# Mutational analysis of a nanobody designed against an MmcQ/YjbR family protein

The target was an MmcQ/YjbR family DNA-binding protein from Hyphomicrobiales.

Target sequence: MTPEDVRRIALELPAATEKSHFGKPDFRVRDRVFATLPEDGNAVVKLTRDQQEMMCAAEPAVFRPVDGGWGKQGWTLVMLAVADEKTLRSVLVTVWRNTAPATLRKAFDLAGGGNRIDVGQRN

Starting nanobody, numbered sequentially along the chain: QVQLVESGGGLVQPGGSLRLSCAASGFTFSDYDMGWFRQDPGKEREFVAALLWFGDDAAYADSVKGRFTISRDNAKNTLYLQMNNPKPEDTAVYYCARGTPYGFLYSASTVAYWGQGTQVTVSS

In silico complex, binder last:
């Protein structure tokens, strides 16, 4: 995947916007950042500690905690060169959900979430 | 013309408290990650704490977590370090640091500008 793939996927999420800071994109919901694109061609996302631990254990080539104390806050590097689209979509939905207001998150879940079959309810 | 001026250092007893200040000038203060580092003689500068330019997130070195609190006042262009319950091993020269706008401030290699430093001595 590439930084442009992150941009495409992040901006598909409800109320997601892009801002630029010294030419570097960040992606926000209600003005709160859920993903950034540093200059190294990767992405950085804020996961919960439990999500970070699980994802880093499941896919250690894709997910790595950011260096220093930031990694211990849940900031996680996404190695785009080795991430597939399914993995990238999953993590971007996850961090958008962590950041979005509850009303927006509930509306997203009722519309099928990022994964339409994980809730198991169809009429 | 970027200037970072630390103040508030000095002698403190274990279990006391001390507040460091860093007055910043020559740049738009709210646009940058800001942090505190410290250095023992003959050693490399080590990370203490940092704030992101966006949001309220702070990171701390494990050795100071729960005892030190970093904060900023963007209206006064001032960064603070509240040092509660200091220990003798916290004795060091403390440096205010400004990051780049492009990455996380977490090590000396990620610092763009340094202050002159202020000595903190915790009596044993």
């Amino acid at each position: 995947m590439t930084p442009e793939d992150v941009r495409r996927i992040a901006l598909e999420l409800p109320a997601a916007t892009e801002k630029s800071h010294f030419g570097k994109p960040d992606f926000r919901v209600r003005d709160r950042v859920f993903a950034t694109l540093p200059e190294d061609g990767n992405a950085v996302v804020k996961l919960t500690r439990d999500q970070q631990e699980m994802m880093c254990a499941a896919e250690p080539a894709v997910f790595r905690p950011v260096d220093g104390g930031w990694g211990k806050q849940g900031w996680t590097l996404v190695m785009l060169a080795v991430a597939d689209e399914k993995t990238l979509r999953s993590v971007l939905v996850t961090v958008w959900r962590n950041t979005a207001p509850a009303t927006l998150r509930k509306a997203f879940d009722l519309a099928g979430g990022g994964n339409r079959i994980d809730v198991g309810q169809r009429n | 013309q970027v200037q970072l001026v630390e103040s508030g250092g000095g002698l403190v007893q274990p279990g006391g408290s001390l507040r460091l200040s860093c007055a910043a000038s020559g740049f738009t203060f709210s646009d940058y990650d800001m942090g505190w580092f410290r250095q023992d003689p003959g050693k490399e500068r080590e990370f203490v704490a940092a704030l992101l330019w966006f949001g309220d997130d702070a990171a701390y070195a494990d050795s100071v977590k729960g005892r030190f609190t970093i904060s900023r006042d963007n209206a006064k262009n001032t960064l603070y370090l509240q040092m509660n319950n200091p220990k003798p091993e916290d004795t060091a020269v403390y440096y205010c640091a400004r990051g780049t706008p492009y990455g996380f401030l977490y090590s000396a290699s990620t610092v763009a500008y340094w202050g002159q430093g202020t000595q903190v001595t915790v009596s044993s």

All structures and binding effects were computed and would need testing at the bench.

## 1. Tyr32Pro + Tyr102Phe

Nanobody Tyr32 (CDR1) grazed target Phe22, while Tyr102 (CDR3) lay against target Lys24 and made a backbone hydrogen bond to it. The variant ranked lower than the starting sequence and gave no reliable pose. Proline may have distorted CDR1, although the lost Tyr102 hydroxyl could also have mattered.

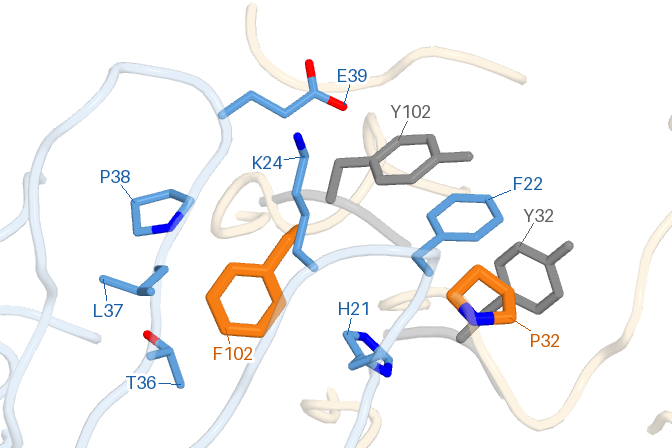
Tyr32Pro + Tyr102Phe near target Phe22 and Lys24, with old side chains gray, new ones orange and target residues blue. Throughout, dashed lines are the polar contacts of just the one model drawn; only those that persist from model to model count as bonds in the text.

## 2. Leu52Pro + Phe104Ile

Leu52 (CDR2) rested on target Trp70 and Trp75, and Phe104 (CDR3) contacted both, along with target Val44 and Val66. Predicted affinity fell, and placement was uncertain. The smaller side chains probably covered this hydrophobic patch less well.

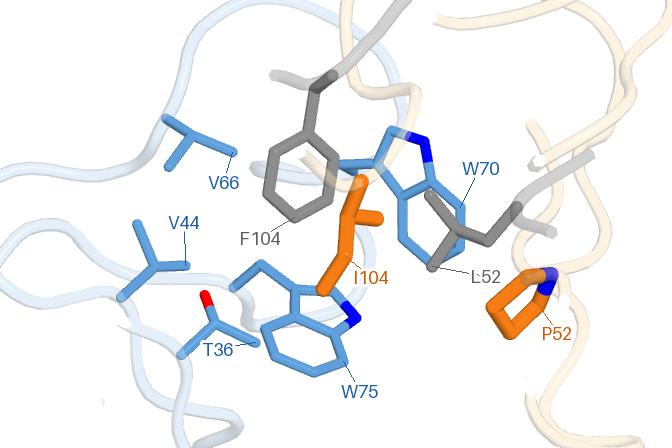
Leu52Pro + Phe104Ile beside target Val44, Val66, Trp70 and Trp75.

## 3. Phe104Tyr + Tyr106Phe

Phe104 occupied the hydrophobic patch, and Tyr106 (CDR3) lay over target loop residues Asp67 and Gly68. This variant underperformed in silico, with no dependable structure. A hydroxyl at 104 may have been costly to bury.

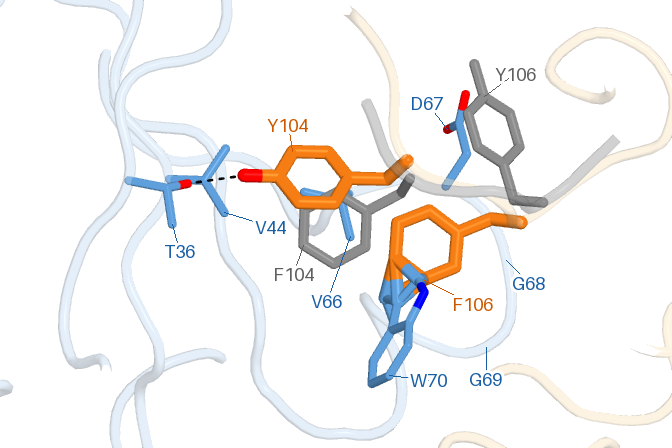
Phe104Tyr + Tyr106Phe near target Val44, Val66, Asp67 and Trp70.

## 4. Leu51Lys + Phe104Ile

Leu51 (CDR2) only brushed target Trp70, against which Phe104 packed. The mutations were predicted to weaken binding greatly, and the pose was unresolved. Since variant 2 shared Phe104Ile and fell less, lysine at 51 may have been especially disruptive.

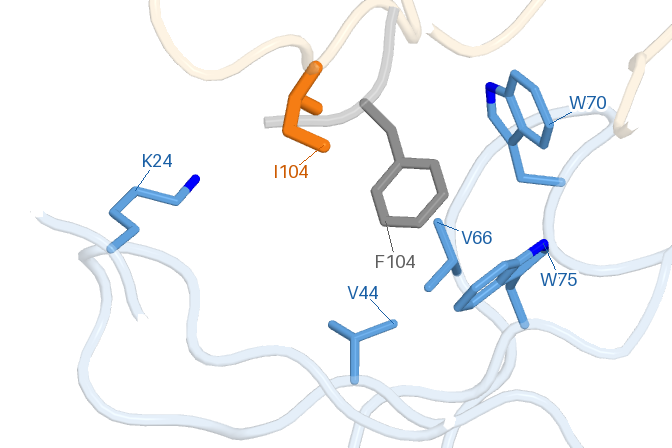
Phe104Ile near target Val66, Trp70 and Trp75, overlaid on the parent pose.

## 5. Asp31His + Ala58Tyr

Asp31 (CDR1) contacted target His21 and Phe22, its backbone hydrogen bonding to His21. Ala58 (CDR2) skirted target Trp70 and Gln73. The variant ranked far lower and could not be placed reliably. Either larger ring might have crowded the interface.

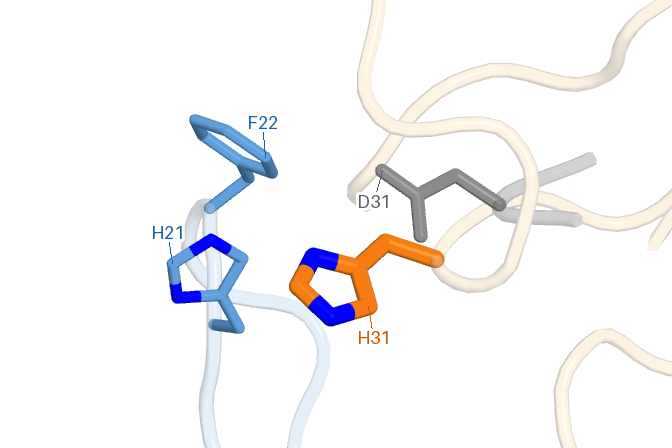
Asp31His beside target His21 and Phe22.

## 6. Tyr32Thr + Asp57Arg

Tyr32 lightly touched target Phe22, while Asp57 (CDR2) formed a salt bridge with target Lys46 and a hydrogen bond to Trp75. Predicted affinity fell sharply. No credible pose emerged, but arginine would likely have replaced attraction to Lys46 with repulsion.

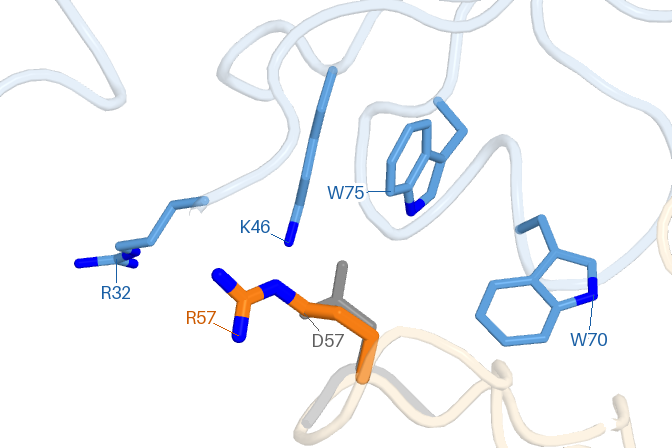
Asp57Arg near target Lys46 and Trp75, overlaid on the parent pose.

## 7. Gly103Glu + Phe104Gly

Gly103 (CDR3) made marginal contact with target Lys24, and Phe104 sat among the target's valines and tryptophans. The variant underperformed badly in silico, leaving its geometry uncertain. Removing the ring presumably emptied the patch, and relocating the glycine may have reshaped the loop.

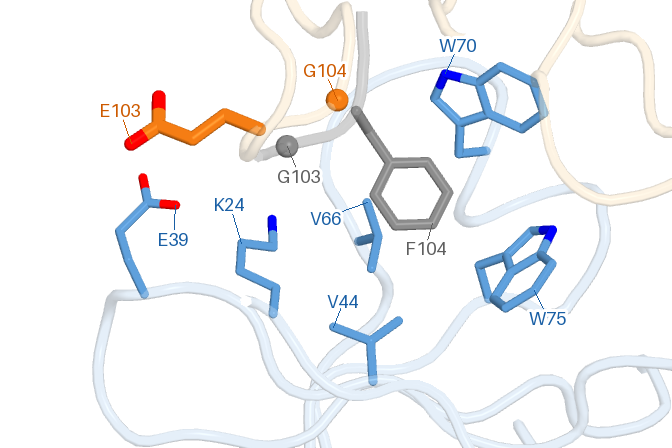
Gly103Glu + Phe104Gly near target Lys24, Val66 and Trp70, overlaid on the parent pose.

## 8. Ala58Leu + Tyr106Met

Ala58 lay just within reach of target Trp70 and Gln73, and Tyr106 covered target Asp67 and Gly68. The variant ranked lower. Without a trustworthy pose, the contacts offered no explanation.

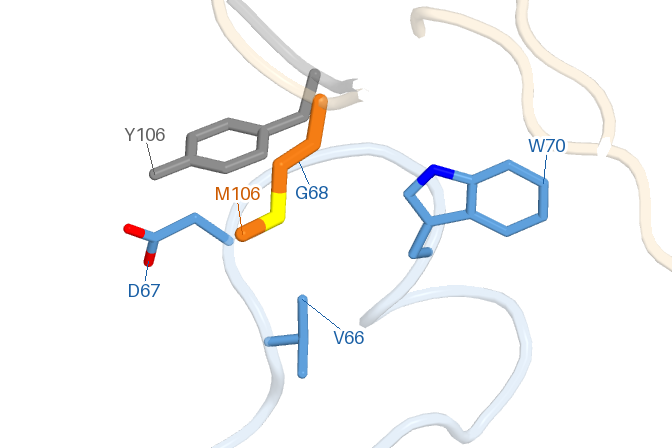
Tyr106Met beside target Asp67, Gly68 and Trp70.

## 9. Ala59Asn + Tyr106Gln

Ala59 (CDR2) sat against Gly69 and Trp70 in a target helix, and Tyr106 against the preceding loop. The pair was predicted to strengthen binding, and this variant became the parent sequence.

Asn59 kept alanine's contacts and hydrogen bonded to target Gln73. Gln106 hydrogen bonded to the target's Asp67 backbone and packed against Trp70. These amide interactions apparently outweighed a lost salt bridge between nanobody framework Asp62 and target Lys72.

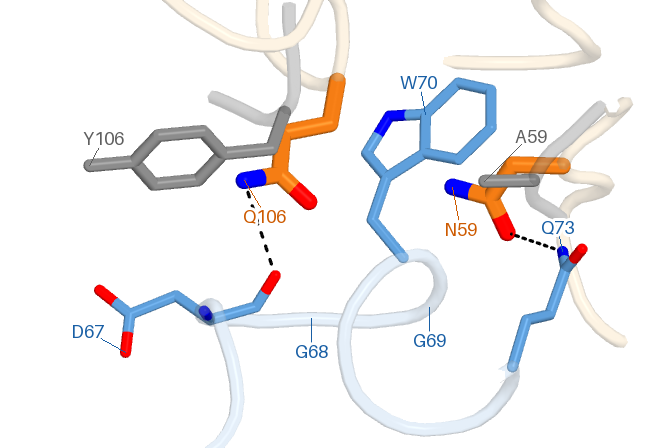
Ala59Asn + Tyr106Gln near target Asp67, Gly69, Trp70 and Gln73.

## 10. Asp57Leu + Phe104Tyr

Asp57 was paired with target Lys46, and Phe104 still filled the hydrophobic patch. Predicted affinity fell far below that of the new parent sequence, and no pose was convincing. Leucine could not form the salt bridge, and the added hydroxyl may have compounded the loss.

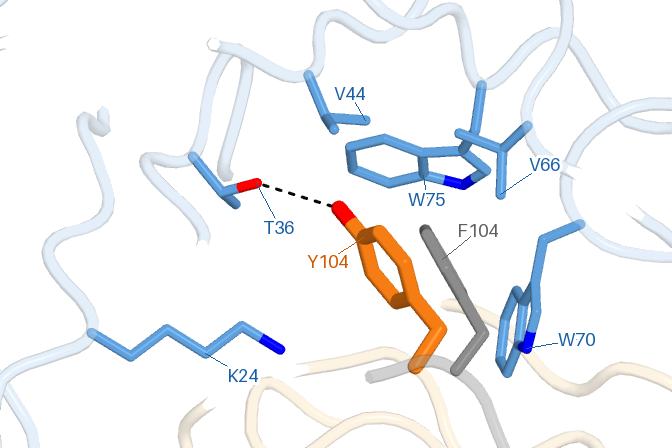
Phe104Tyr among target Val44, Val66, Trp70 and Trp75.

## 11. Tyr32Phe + Ala50Tyr

In the parent sequence, Tyr32 rested on target Phe22, and Ala50 (CDR2) grazed target Trp70. The variant ranked much lower, with an undetermined pose. Position 50 plausibly lacked room for a ring, although the mutations were not separated.

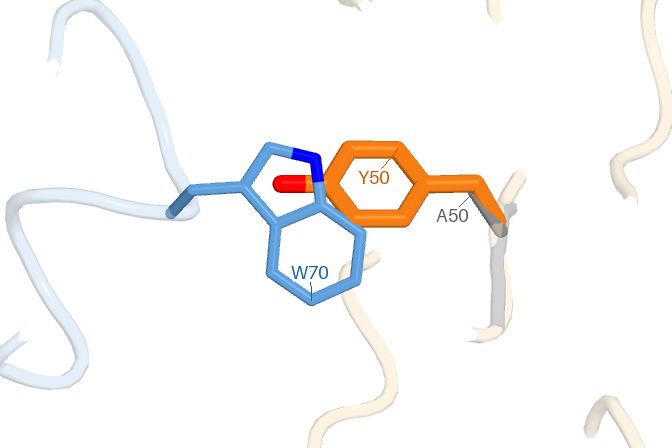
Ala50Tyr beside target Trp70, overlaid on the parent pose.

## 12. Leu51Phe + Asn59Leu

Leu51 had slight contact with target Trp70, while Asn59 lay on target Gly69 and Trp70 and hydrogen bonded to Gln73. The variant outperformed the parent sequence in silico and replaced it.

Phe51 remained peripheral, and Leu59 kept the packing without the hydrogen bond, suggesting that a medium-sized nonpolar side chain suited this helix. Nanobody Gln106 gained a hydrogen bond to the target's Gly69 backbone, while nanobody Tyr102 lost contact with target Glu39.

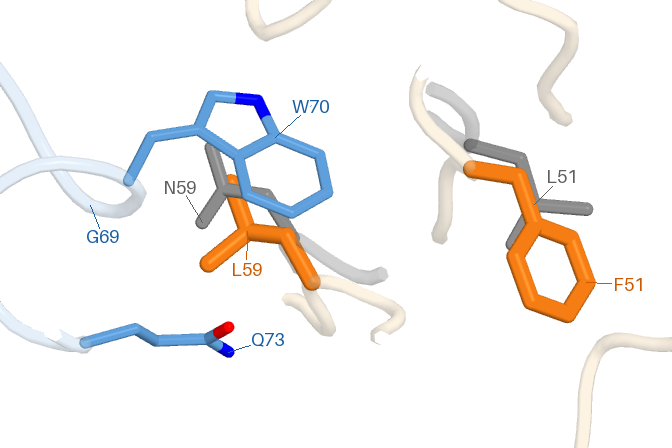
Leu51Phe + Asn59Leu near target Gly69, Trp70 and Gln73.

## 13. Phe51Ile + Asp56Tyr

Phe51 brushed target Trp70, and Asp56 (CDR2) had no persistent partner on the target. Predicted affinity rose, and both mutations entered the parent sequence.

Ile51 made no lasting contact, but Tyr56 packed against target Arg32, a side chain that pairs well with aromatic rings. Nanobody Trp53 gained a hydrogen bond to target Asp26 and contact with Val33. Nanobody Asp31 traded its hydrogen bond with target His21 for one to the Phe22 backbone, and Tyr102 loosened from target Lys24. The broader CDR2 footprint probably explained the gain.

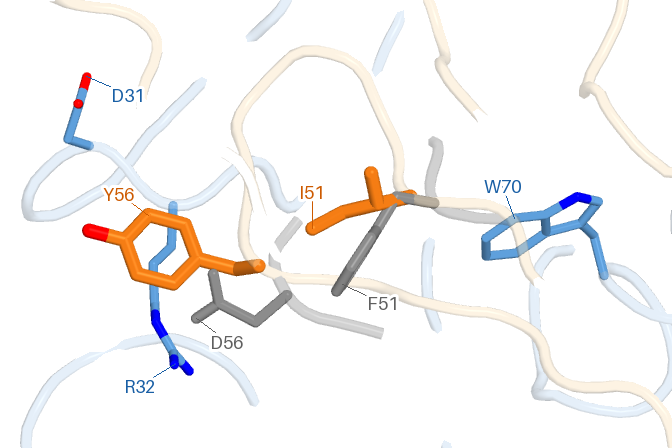
Phe51Ile + Asp56Tyr with target Asp31, Arg32 and Trp70.

## 14. Ala50Val + Leu52Phe

Ala50 bordered target Trp70, and Leu52 spanned target Trp70 and Trp75. The mutations were predicted to weaken binding substantially. No reliable structure resulted, but added bulk beside the tryptophans may have prevented close approach.

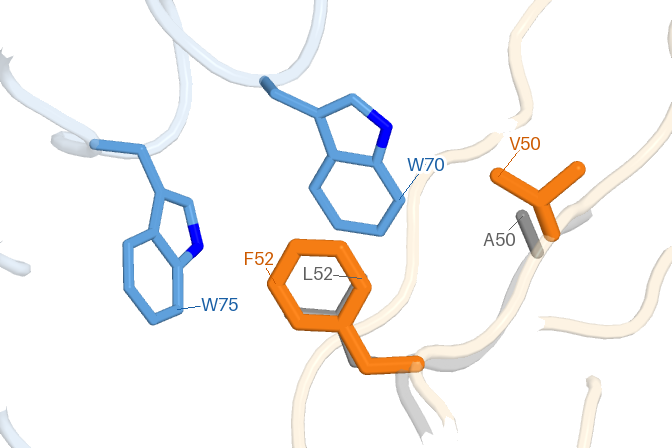
Ala50Val + Leu52Phe beside target Trp70 and Trp75.

## 15. Ala58Val + Gln106Ser

Ala58 skirted target Trp70 and Gln73. Gln106 hydrogen bonded to the target backbone at Asp67 and Gly69 and leaned on Trp70. The variant ranked lower.

Val58 gained a backbone hydrogen bond to target Gln73, but Ser106 only grazed Trp70 and seemed too short to reach the target backbone. Nanobody Asp31 also lost its hydrogen bond to target Phe22.

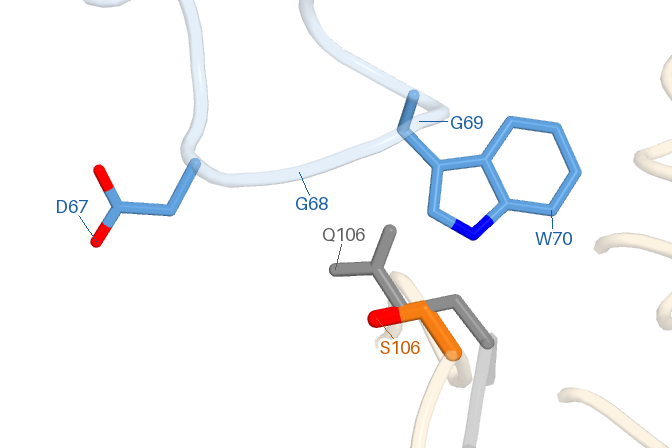
Gln106Ser near target Asp67, Gly69 and Trp70.

## 16. Asp31Tyr + Leu52Ala

Asp31 contacted target His21 and Phe22 and hydrogen bonded to the latter's backbone, while Leu52 bridged target Trp70 and Trp75. Predicted affinity fell.

Tyr31 packed against and hydrogen bonded to His21, but both it and nanobody Pro101 lost Phe22. Ala52 scarcely reached Trp70. These losses apparently outweighed new contacts from nanobody Tyr56 to the target's Val33 backbone and from Tyr102 to target Glu39.

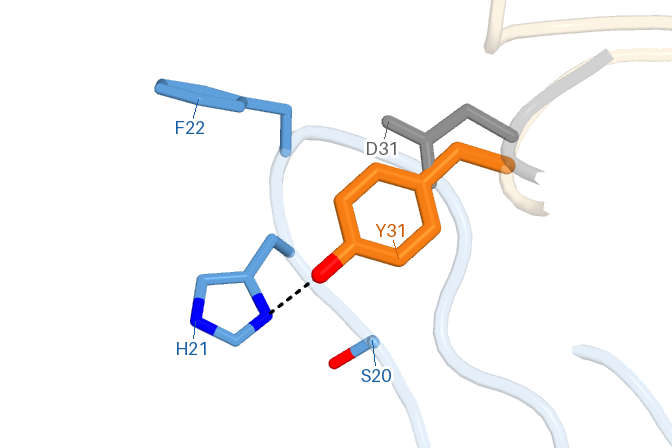
Asp31Tyr beside target Ser20, His21 and Phe22.

## 17. Leu52Thr + Tyr102Thr

Leu52 lay across target Trp70 and Trp75, and Tyr102 now only brushed target Lys24. The variant underperformed in silico. Thr102 remained marginal, while Thr52 kept Trp70 but lost Trp75, suggesting that leucine's reach mattered.

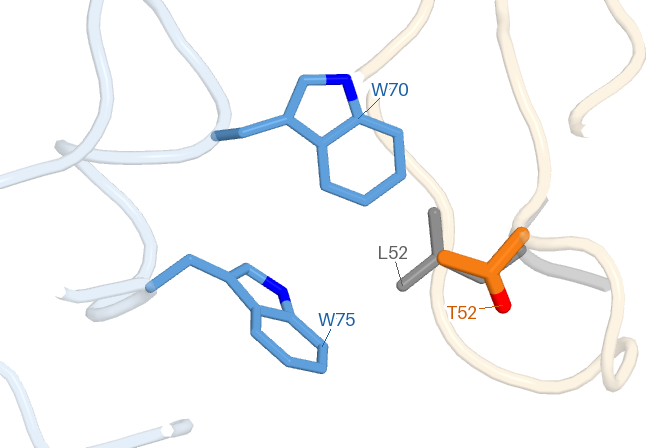
Leu52Thr beside target Trp70 and Trp75.

## 18. Leu59Phe + Pro101Arg

Leu59 contacted target Gly69, Trp70 and Gln73. Pro101 (CDR3) rested on target Phe22 and made a backbone hydrogen bond to Lys24. The variant ranked far lower, and its placement was unreliable. Phenylalanine may have been too bulky, or arginine may have loosened CDR3 and repelled Lys24.

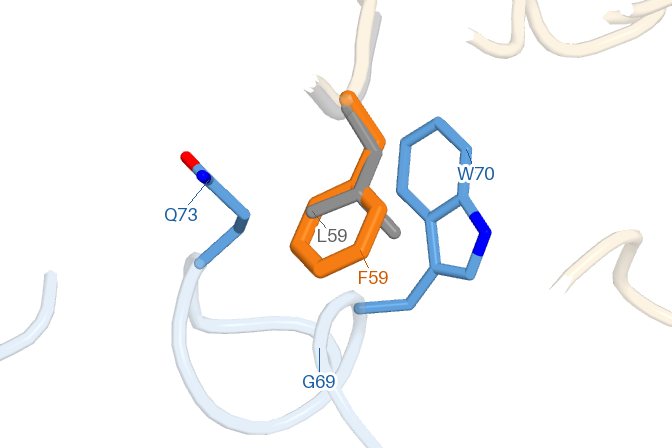
Leu59Phe near target Gly69, Trp70 and Gln73, overlaid on the parent pose.

## Final design and target preferences

Variant 13 was the best overall, carrying Leu51Ile + Asp56Tyr + Ala59Leu + Tyr106Gln relative to the start. It ranked far above the starting sequence, with a moderately confident predicted interface.

Final sequence: QVQLVESGGGLVQPGGSLRLSCAASGFTFSDYDMGWFRQDPGKEREFVAAILWFGYDALYADSVKGRFTISRDNAKNTLYLQMNNPKPEDTAVYYCARGTPYGFLQSASTVAYWGQGTQVTVSS

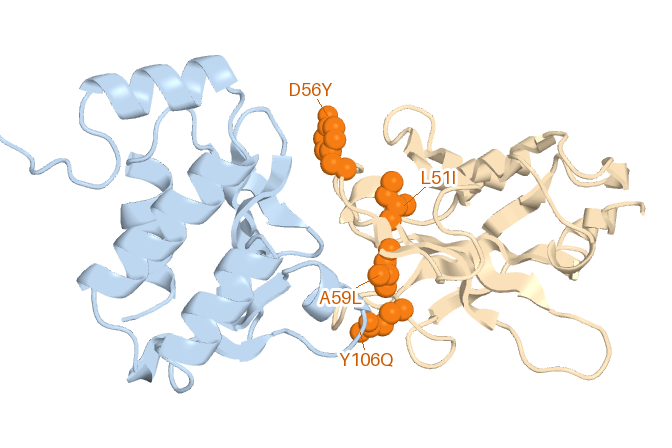
The final complex, with the target pale blue, the nanobody pale orange and side chains that differ from the start as orange spheres.

Because mutations came in pairs, single-position preferences remained inferences. The predictions favored closely fitted nonpolar side chains around target Val44, Val66, Trp70 and Trp75: nanobody Phe104 and Leu52, with Leu59 on the adjoining helix. They also favored an acid at nanobody position 57 facing target Lys46, and glutamine at 106 to reach the target backbone at Asp67 and Gly69.

Aromatic residues at nanobody positions 53, 54 and 56 extended the interface over target Asp26, Arg32 and Val33, although the first two positions were never varied. Nanobody Asp31, Tyr32 and Pro101 covered target Phe22.

The predictions argued against replacing nanobody Leu52, Asp57 or Phe104, enlarging Ala50 or Ala58, or introducing lysine at 51, a ring at 59 or a short side chain at 106.